The target is a GIY-YIG nuclease family protein from Lachnospiraceae, possibly a single domain of it. The binder is a nanobody (VHH), numbered sequentially along its chain rather than by an antibody scheme.

Target sequence: MTVKKFERRRVHCTDFSGVYVLHNCKNKKNYVGQSQRVMKRVNDHLTGHGCRDVYRDYKNGDKFYIHTIPFKGSGYRSLNALERDNIAKYSGYTRGYNKTKGNIG

Starting binder: QVQLQESGGGLVQAGGSLRLSCAASGSIFSIIVMGWYRQAPGKQRELVAHSFDDGDTNYADSVKGRFTISRDNAKNTVYLQMNSLKPEDTAVYYCNALVRLRSGPYRDYWGQGTQVTVSS

Predicted structure:
Amino acid sequence: MTVKKFERRRVHCTDFSGVYVLHNCKNKKNYVGQSQRVMKRVNDHLTGHGCRDVYRDYKNGDKFYIHTIPFKGSGYRSLNALERDNIAKYSGYTRGYNKTKGNIG
Amino acid sequence: QVQLQESGGGLVQAGGSLRLSCAASGSIFSIIVMGWYRQAPGKQRELVAHSFDDGDTNYADSVKGRFTISRDNAKNTVYLQMNSLKPEDTAVYYCNALVRLRSGPYRDYWGQGTQVTVSS
């Protein structure tokens, strides 16, 4: 979803546990993270309370696309496993904003 | 796999118009973003325009009011209508698409580029 759609859904949707992907549509970099409250955590990034490099690019006018992956029904044993797999799938560490390959667990 | 095929580039006089097309083909579940980048010799590639799957659009300031992006979702095709062309618009124009595959993450795909040359 675009940031515009995210802001509308955040007001009307119940928050959830899962993984999120923040895609910078300009430079094609991804940030992948996890939270017990995915919608709140994505808002933290967009308001300067998360990844510094994501917020810098967002404030500079780069357009972001947001993808969320609920933990419930994912088939993964843990949020750490779901996050680590998606950091790899989305190249979050190798070519993105992530500083690590994720947590073990 | 996904392939992007560009067309519509060429030589045009300043003040003229040109329309670029880019068709996406392959194993596509949905196309999230389609757009155009350009690169002039000796310069970095820059965003020209994006069209999002919700109908939202984004333009570089240098082309706003002169260029119009549109897309045909039934054909997985994006268009760039370029009006009031200037010599500084001379570049190779690259199609880009952010594609959701049927069983995986979304990926960025790029076309091979089409040359646009604007003569004074």

The site spans the target's strand residues H23, K28, Y65 and H67, loop residues T2, C25, K26 and K63, and helix residues K4, K89 and Y90. All structures and outcomes here come from a structural model and are plausible but untested predictions. Each candidate is compared with the parent sequence, the best binder so far, and every mutation is in the binder.

Problem. In CDR3, L98 rests on target H23, Y106 lies against target H23, H67 and Y90, and R107 hydrogen-bonds to the target's K89 backbone. Is L98E/Y106R/R107G predicted to be better, worse or a tie?

Solution. Far worse. The model cannot place this candidate reliably. Putting charges where hydrophobic side chains met the target's rings may be the cost, though no mutation is tested alone.

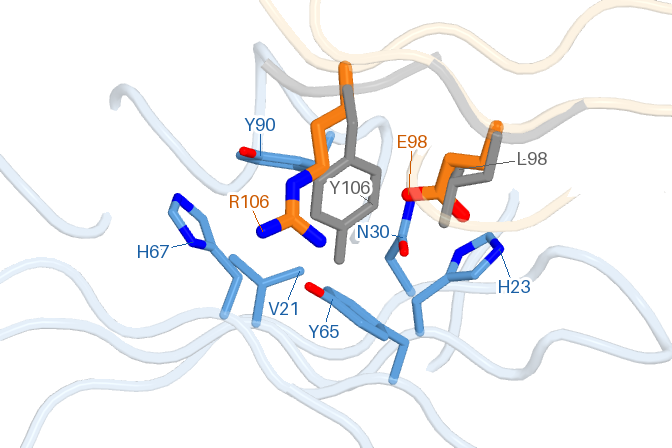
Y106R and L98E on the parent's pose near target H23, H67 and Y90, with old side chains gray, new ones orange and target residues blue. Each close-up shows one of several predicted models, with close polar atoms joined by dashes; the description keeps to bonds found in a majority of the models.

Problem. V33 in CDR1 grazes target C25, and P105 in CDR3 sits against target K89 and Y90. Only gains in predicted binding earn a place. Does V33L/P105E qualify?

Solution. It qualifies; predicted binding goes up. L33 now packs on C25, probably thanks to its longer reach, while E105 lies along K89, an acid beside a base. Either could be responsible, and both enter the parent sequence.

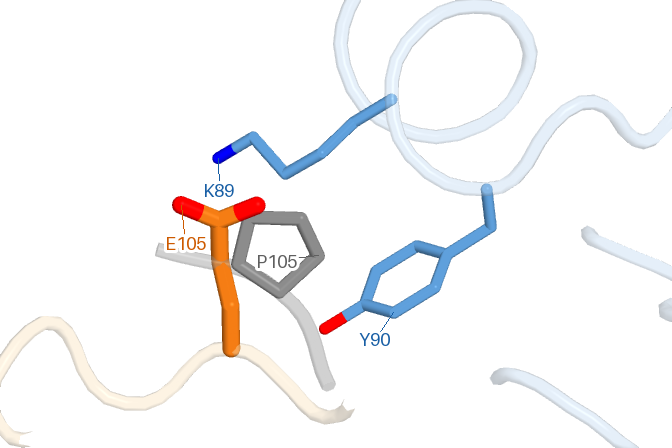
P105E beside target K89 and Y90.

Problem. N58 in CDR2 leans on target K63, and L98 on target H23 and Y65. What happens to predicted affinity with N58E/L98Y?

Solution. It falls. E58 hardly reaches K63, while Y98 hydrogen-bonds to H23 and meets target K28. The binder shifts, and its framework residue Y37 loses its hydrogen bonds to the target's C25 and K26 backbone, which may outweigh the gains.

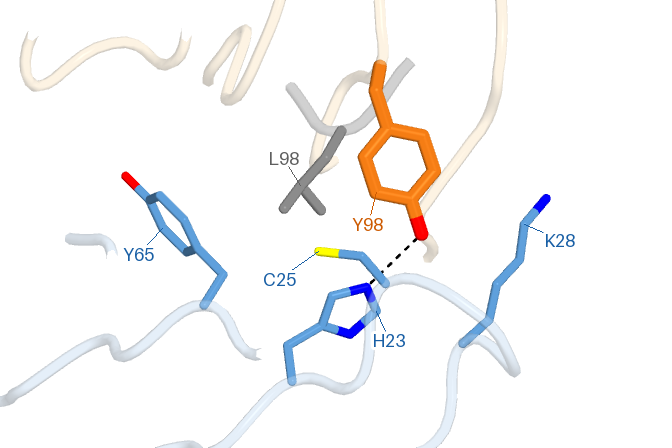
L98Y among target H23, C25, K28 and Y65.

Problem. E105 touches target K89. Y106 packs on target Y65, H67 and Y90, and its backbone hydrogen-bonds to Y90. How does E105V/Y106G rank: better, worse or tied?

Solution. Far worse in the model. V105 only brushes K89, and G106 makes a backbone-to-backbone hydrogen bond with it. That seems poor compensation for losing an acid and a whole aromatic ring.

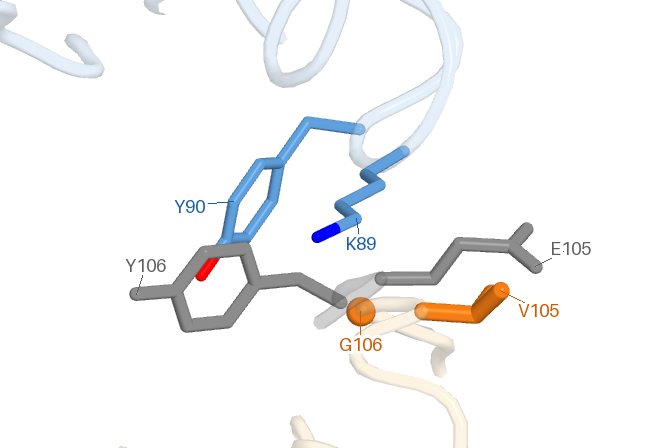
Y106G and E105V near target K89 and Y90, with the parent laid onto the new pose.

Problem. I32 in CDR1 contacts target Y65, L33 contacts target C25, and F52 in CDR2 covers target C25 and K63. Does I32Y/L33V/F52Y make the cut?

Solution. It does not; predicted binding goes down. The new residues keep those partners, and salt bridges appear from binder D56 to K63 and from E105 to target K89. Y106 loses its backbone hydrogen bond to target Y90, but the contacts do not clearly explain the decline.

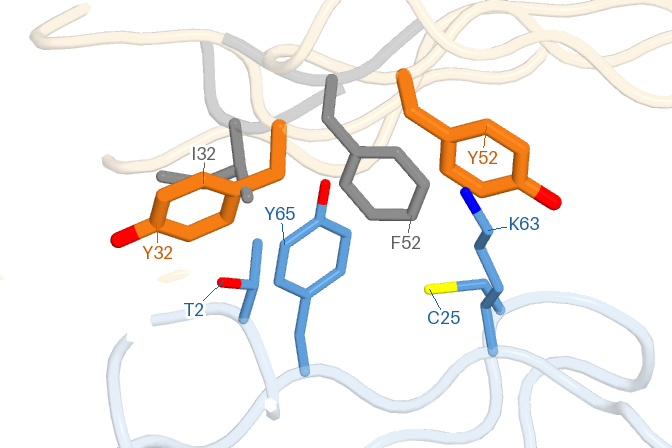
F52Y and I32Y with target T2, C25, K63 and Y65.

Problem. I32, N58 and E105 rest on target Y65, K63 and K89, respectively. Where does I32N/N58D/E105P send predicted affinity?

Solution. Sharply down, with no dependable pose. Proline at 105 merely restores the starting residue, so suspicion also falls on the polar N32 facing a ring and on the change at 58.

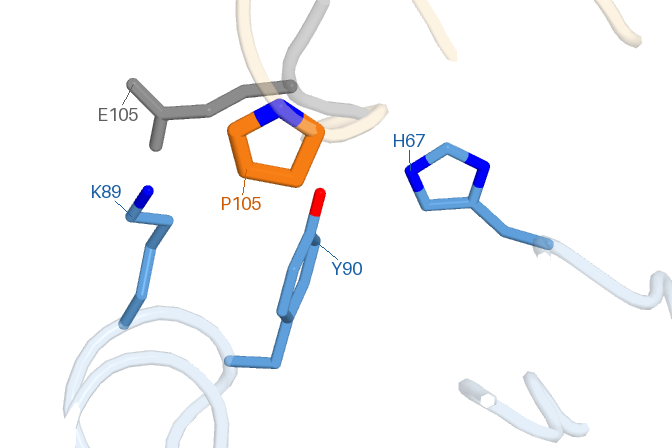
E105P on the parent's pose near target H67, K89 and Y90.

Problem. N96 in CDR3 hydrogen-bonds to target K28, and E105 lies against target K89. Label N96E/E105Q better, worse or a tie.

Solution. Worse, by prediction. E96 forms a salt bridge with K28, and Q105 hydrogen-bonds to the K89 backbone. However, binder Y37 loses its packing on K28 and its bond to the target's K26 backbone, so the new charge pair may come at a neighbor's expense.

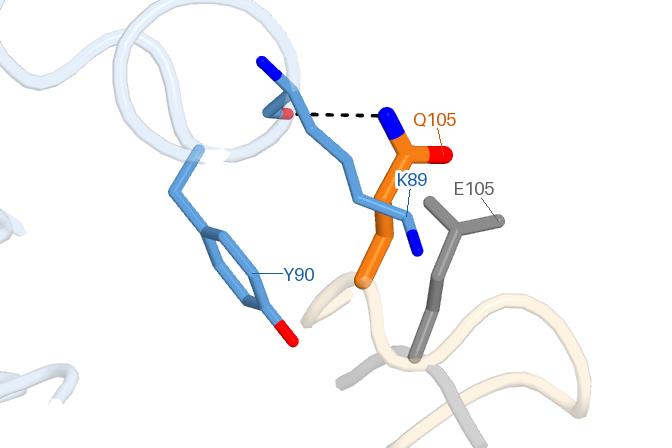
E105Q beside target K89 and Y90.

Problem. I32 touches target Y65, L98 touches target H23 and Y65, and R107 has no lasting contact. Does I32P/L98Y/R107Y clear the bar?

Solution. It does; predicted binding improves, and all three mutations join the parent sequence. P32 and Y98 keep the old partners, Y107 skims target K89, and E105 gains a salt bridge to that lysine. Proline may stiffen CDR1, and removing arginine may suit a lysine-rich surface. L98Y lost ground alongside N58E, so its value appears to depend on its company.

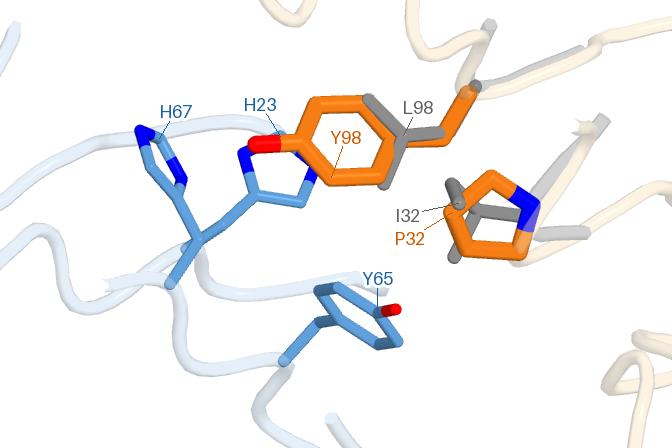
L98Y and I32P against target H23, Y65 and H67.

Problem. F52 spans target T2, C25 and K63, while D54 in CDR2 just reaches T2. How does predicted affinity respond to F52N/D54S?

Solution. It drops steeply, and no trustworthy pose emerges. A small polar asparagine probably cannot cover the same patch as a phenyl ring, though losing the acid may also matter.

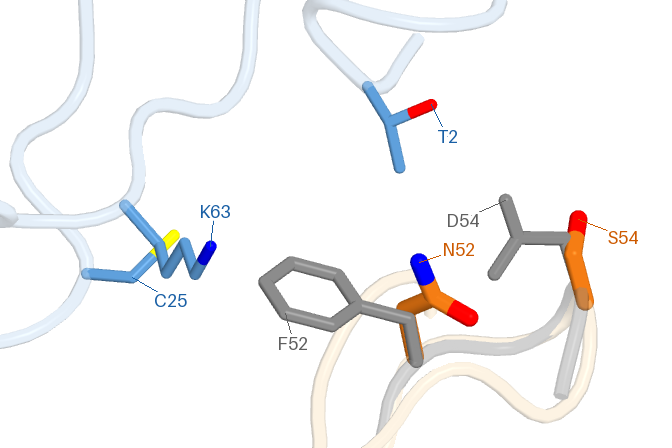
F52N and D54S on the parent's pose by target T2, C25 and K63.

Problem. L33 meets target C25, and F52 meets target T2, C25 and K63. Y106 packs on target Y65 and H67, with a backbone hydrogen bond to target Y90. Is L33F/F52Y/Y106Q better, worse or a tie?

Solution. A predicted tie, so the parent stays. F33 extends to target H23 and Y65, Y52 keeps the old contacts, and Q106 hydrogen-bonds to H67 while retaining the Y90 bond. Binder H50 loses its bond to the C25 backbone. Gains and losses seem to cancel, and a ring at 106 is not essential in this combination.

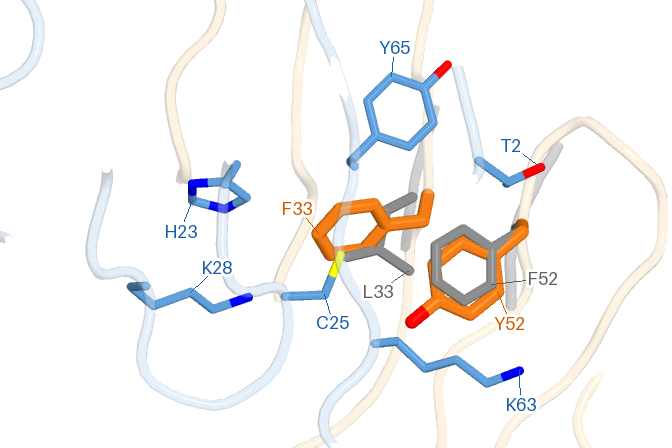
F52Y and L33F among target T2, H23, C25, K63 and Y65.

Problem. Y98 lies on target H23 and Y65, and Y106 on target Y65 and H67. D108 in CDR3 hydrogen-bonds to H23 and forms a salt bridge with target K28. Is Y98N/Y106T/D108N worth keeping?

Solution. No; predicted binding is far weaker, and the pose is uncertain. Removing two rings and a charge together likely strips CDR3 of much of its grip.

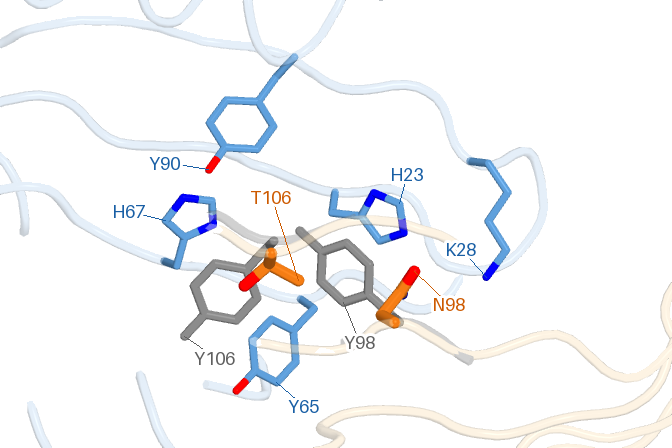
Y106T and Y98N on the parent's pose near target H23, Y65 and H67.

Problem. S30 in CDR1 makes no stable contact, F52 covers target T2, C25 and K63, and Y98 covers target H23 and Y65. What does S30R/F52Y/Y98E do to predicted affinity?

Solution. It plunges, and the model settles on no reliable placement. F52Y was part of a tie, which points toward the acid at 98 or the added arginine without separating them.

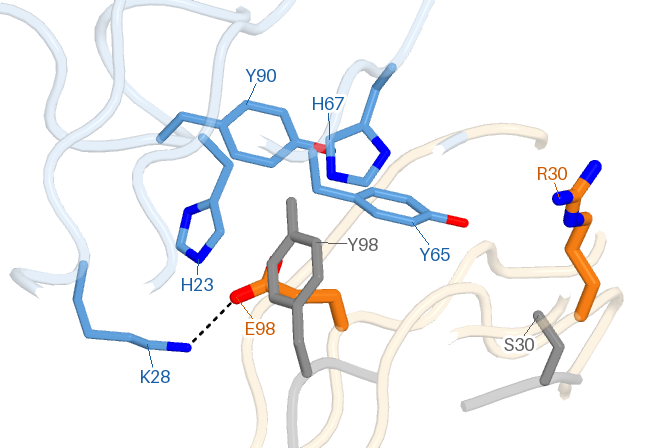
Y98E and S30R, with target H23, K28, Y65 and H67.

Problem. Y98 and Y106 share target Y65 and reach target H23 and H67, respectively, while D108 bonds to target H23 and K28. Classify Y98N/Y106H/D108T as better, worse or tied.

Solution. Predicted to be far worse, without a credible pose. Histidine keeps a ring at 106, but that apparently cannot offset the changes at 98 and 108.

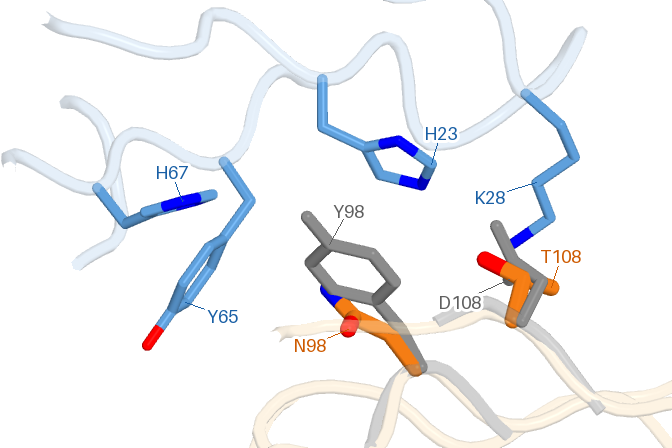
D108T and Y98N on the parent's pose near target H23, K28 and Y65.

Problem. P32 sits on target Y65, Y98 on target H23 and Y65, and E105 is salt-bridged to target K89. Does P32Y/Y98E/E105F earn a place?

Solution. No; predicted binding falls a long way. Y32 adds contact with target H67. E98 bonds to H23 and pairs with target K28, but leaves Y65, and binder D108 loses its H23 bond. F105 touches K89 with no charge to offer. The acid at 98 may be competing with D108 for the same partners.

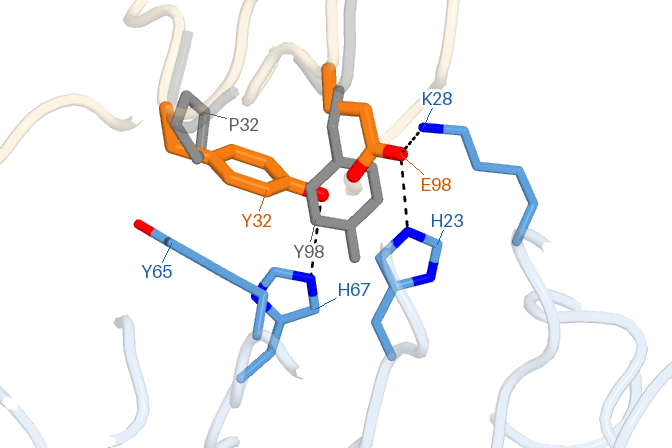
Y98E and P32Y with target H23, K28, Y65 and H67.

Problem. In CDR2, D56 grazes target K4 and N58 rests on target K63. What becomes of predicted affinity with D56L/N58T?

Solution. It falls heavily, and the binder cannot be placed with confidence. Such modest contacts hardly explain this, although losing an acid near lysines may contribute.

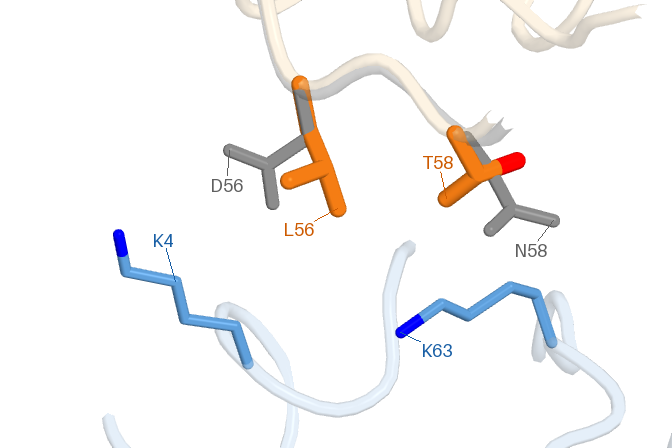
D56L and N58T on the parent's pose beside target K4 and K63.

Problem. P32 contacts target Y65, L33 contacts target C25, and E105 pairs with target K89. Is P32Y/L33V/E105L better, worse or level?

Solution. Far worse in the prediction, with no settled pose. Leucine cannot form the salt bridge and valine has less reach. Tyrosine at 32 again accompanies a loss, though never on its own.

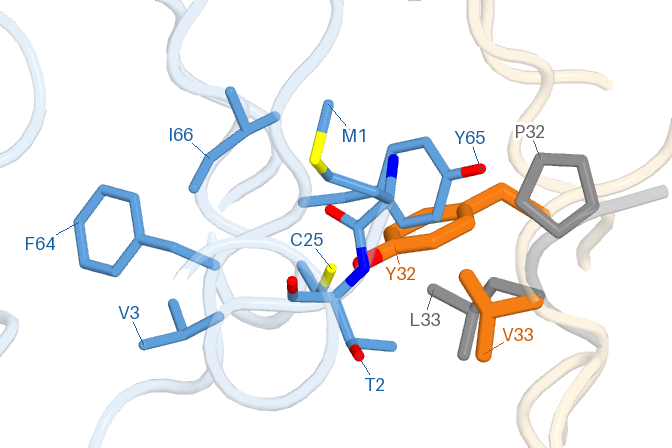
P32Y and L33V on the parent's pose near target C25 and Y65.

Problem. F52 packs on target T2, C25 and K63, and D108 bonds to target H23 and K28. Does F52E/D108S qualify as an improvement?

Solution. It does not; predicted binding is much weaker. In a shifted pose, E52 hydrogen-bonds to T2 and forms a salt bridge with target K5, while S108 still bonds to H23 but lacks the charge to pair with K28. Binder L33 leaves C25, and Y37 loses its bonds to the target's C25 and K26 backbone. The new charge pairing seems a poor trade for that anchoring.

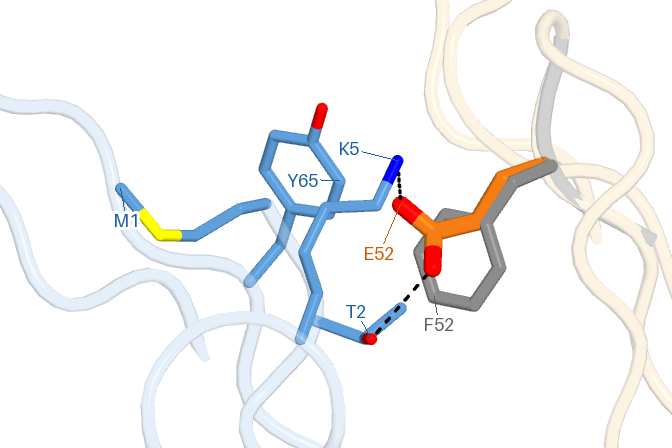
F52E near target T2, K5 and Y65, with the parent laid onto the new pose.

Problem. F52 lies across target T2, C25 and K63, and D54 brushes T2. Which way does predicted affinity move with F52I/D54L?

Solution. Far down, with no convincing pose. Isoleucine is hydrophobic too, so either the flat ring at 52 or the acid at 54 probably supplies something that greasiness alone cannot.

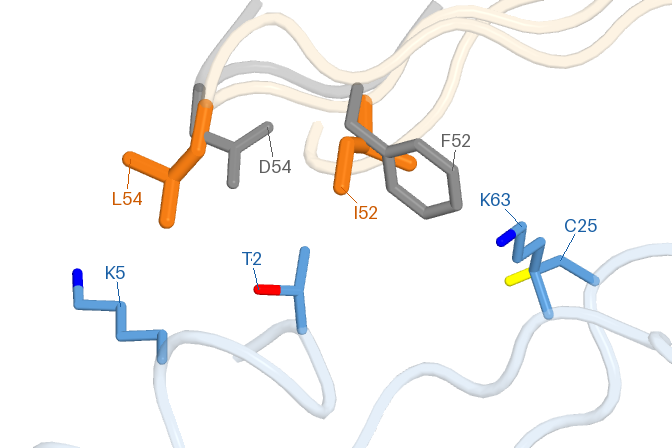
F52I and D54L on the parent's pose among target T2, K5, C25 and K63.

Problem. D54 and D56 make only glancing contact with target T2 and K4, respectively. Tag D54Y/D56N as better, worse or a tie.

Solution. Far worse, as modelled, and the placement is unresolved. Direct contacts do not account for it. These acids may provide longer-range attraction to the target's lysines or help shape CDR2.

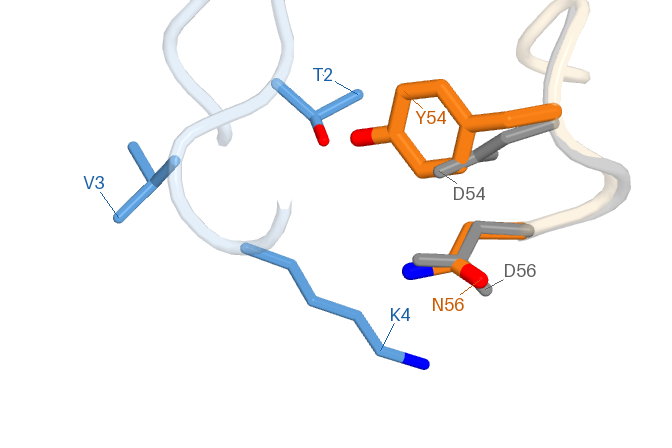
D54Y and D56N on the parent's pose beside target T2, V3 and K4.

The best design overall carries I32P/V33L/L98Y/P105E/R107Y. It is predicted to bind far better than the starting binder, with moderate confidence in the modelled interface.

Final binder: QVQLQESGGGLVQAGGSLRLSCAASGSIFSIPLMGWYRQAPGKQRELVAHSFDDGDTNYADSVKGRFTISRDNAKNTVYLQMNSLKPEDTAVYYCNAYVRLRSGEYYDYWGQGTQVTVSS

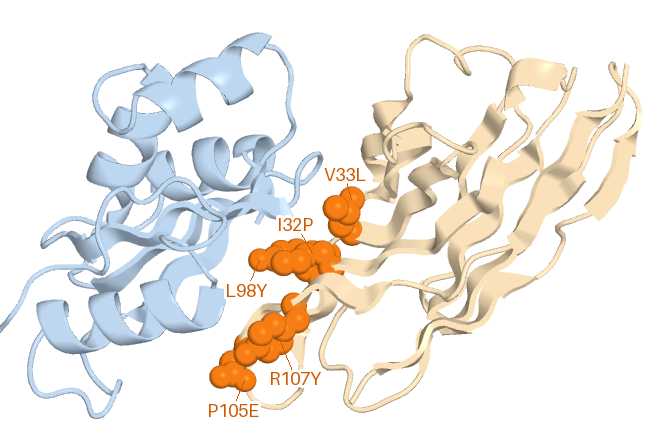
The final complex, with the target pale blue, the binder pale orange and the side chains that differ from the start as orange spheres.

The predictions favor a binder that covers the target's C25 and its H23, Y65 and H67 rings while offering acids to nearby lysines. On the binder, that means a compact nonpolar residue at 32, leucine or perhaps phenylalanine at 33, an aromatic at 52, and tyrosine or leucine at 98. Tyrosine suits 106, although glutamine is tolerated in one combination. D108 and N96 hold target K28, E105 pairs with target K89, and Y37 and H50 hydrogen-bond to the target backbone around C25. Binder N58, D54 and D56 look worth retaining despite their modest contacts.

The predictions disfavor acids or small polar residues at 52 and 98, tyrosine at 32, removal of the existing acids, and new salt bridges that come with the loss of Y37's hydrogen bonds. Because every candidate changes several residues, these preferences are inferences from combinations.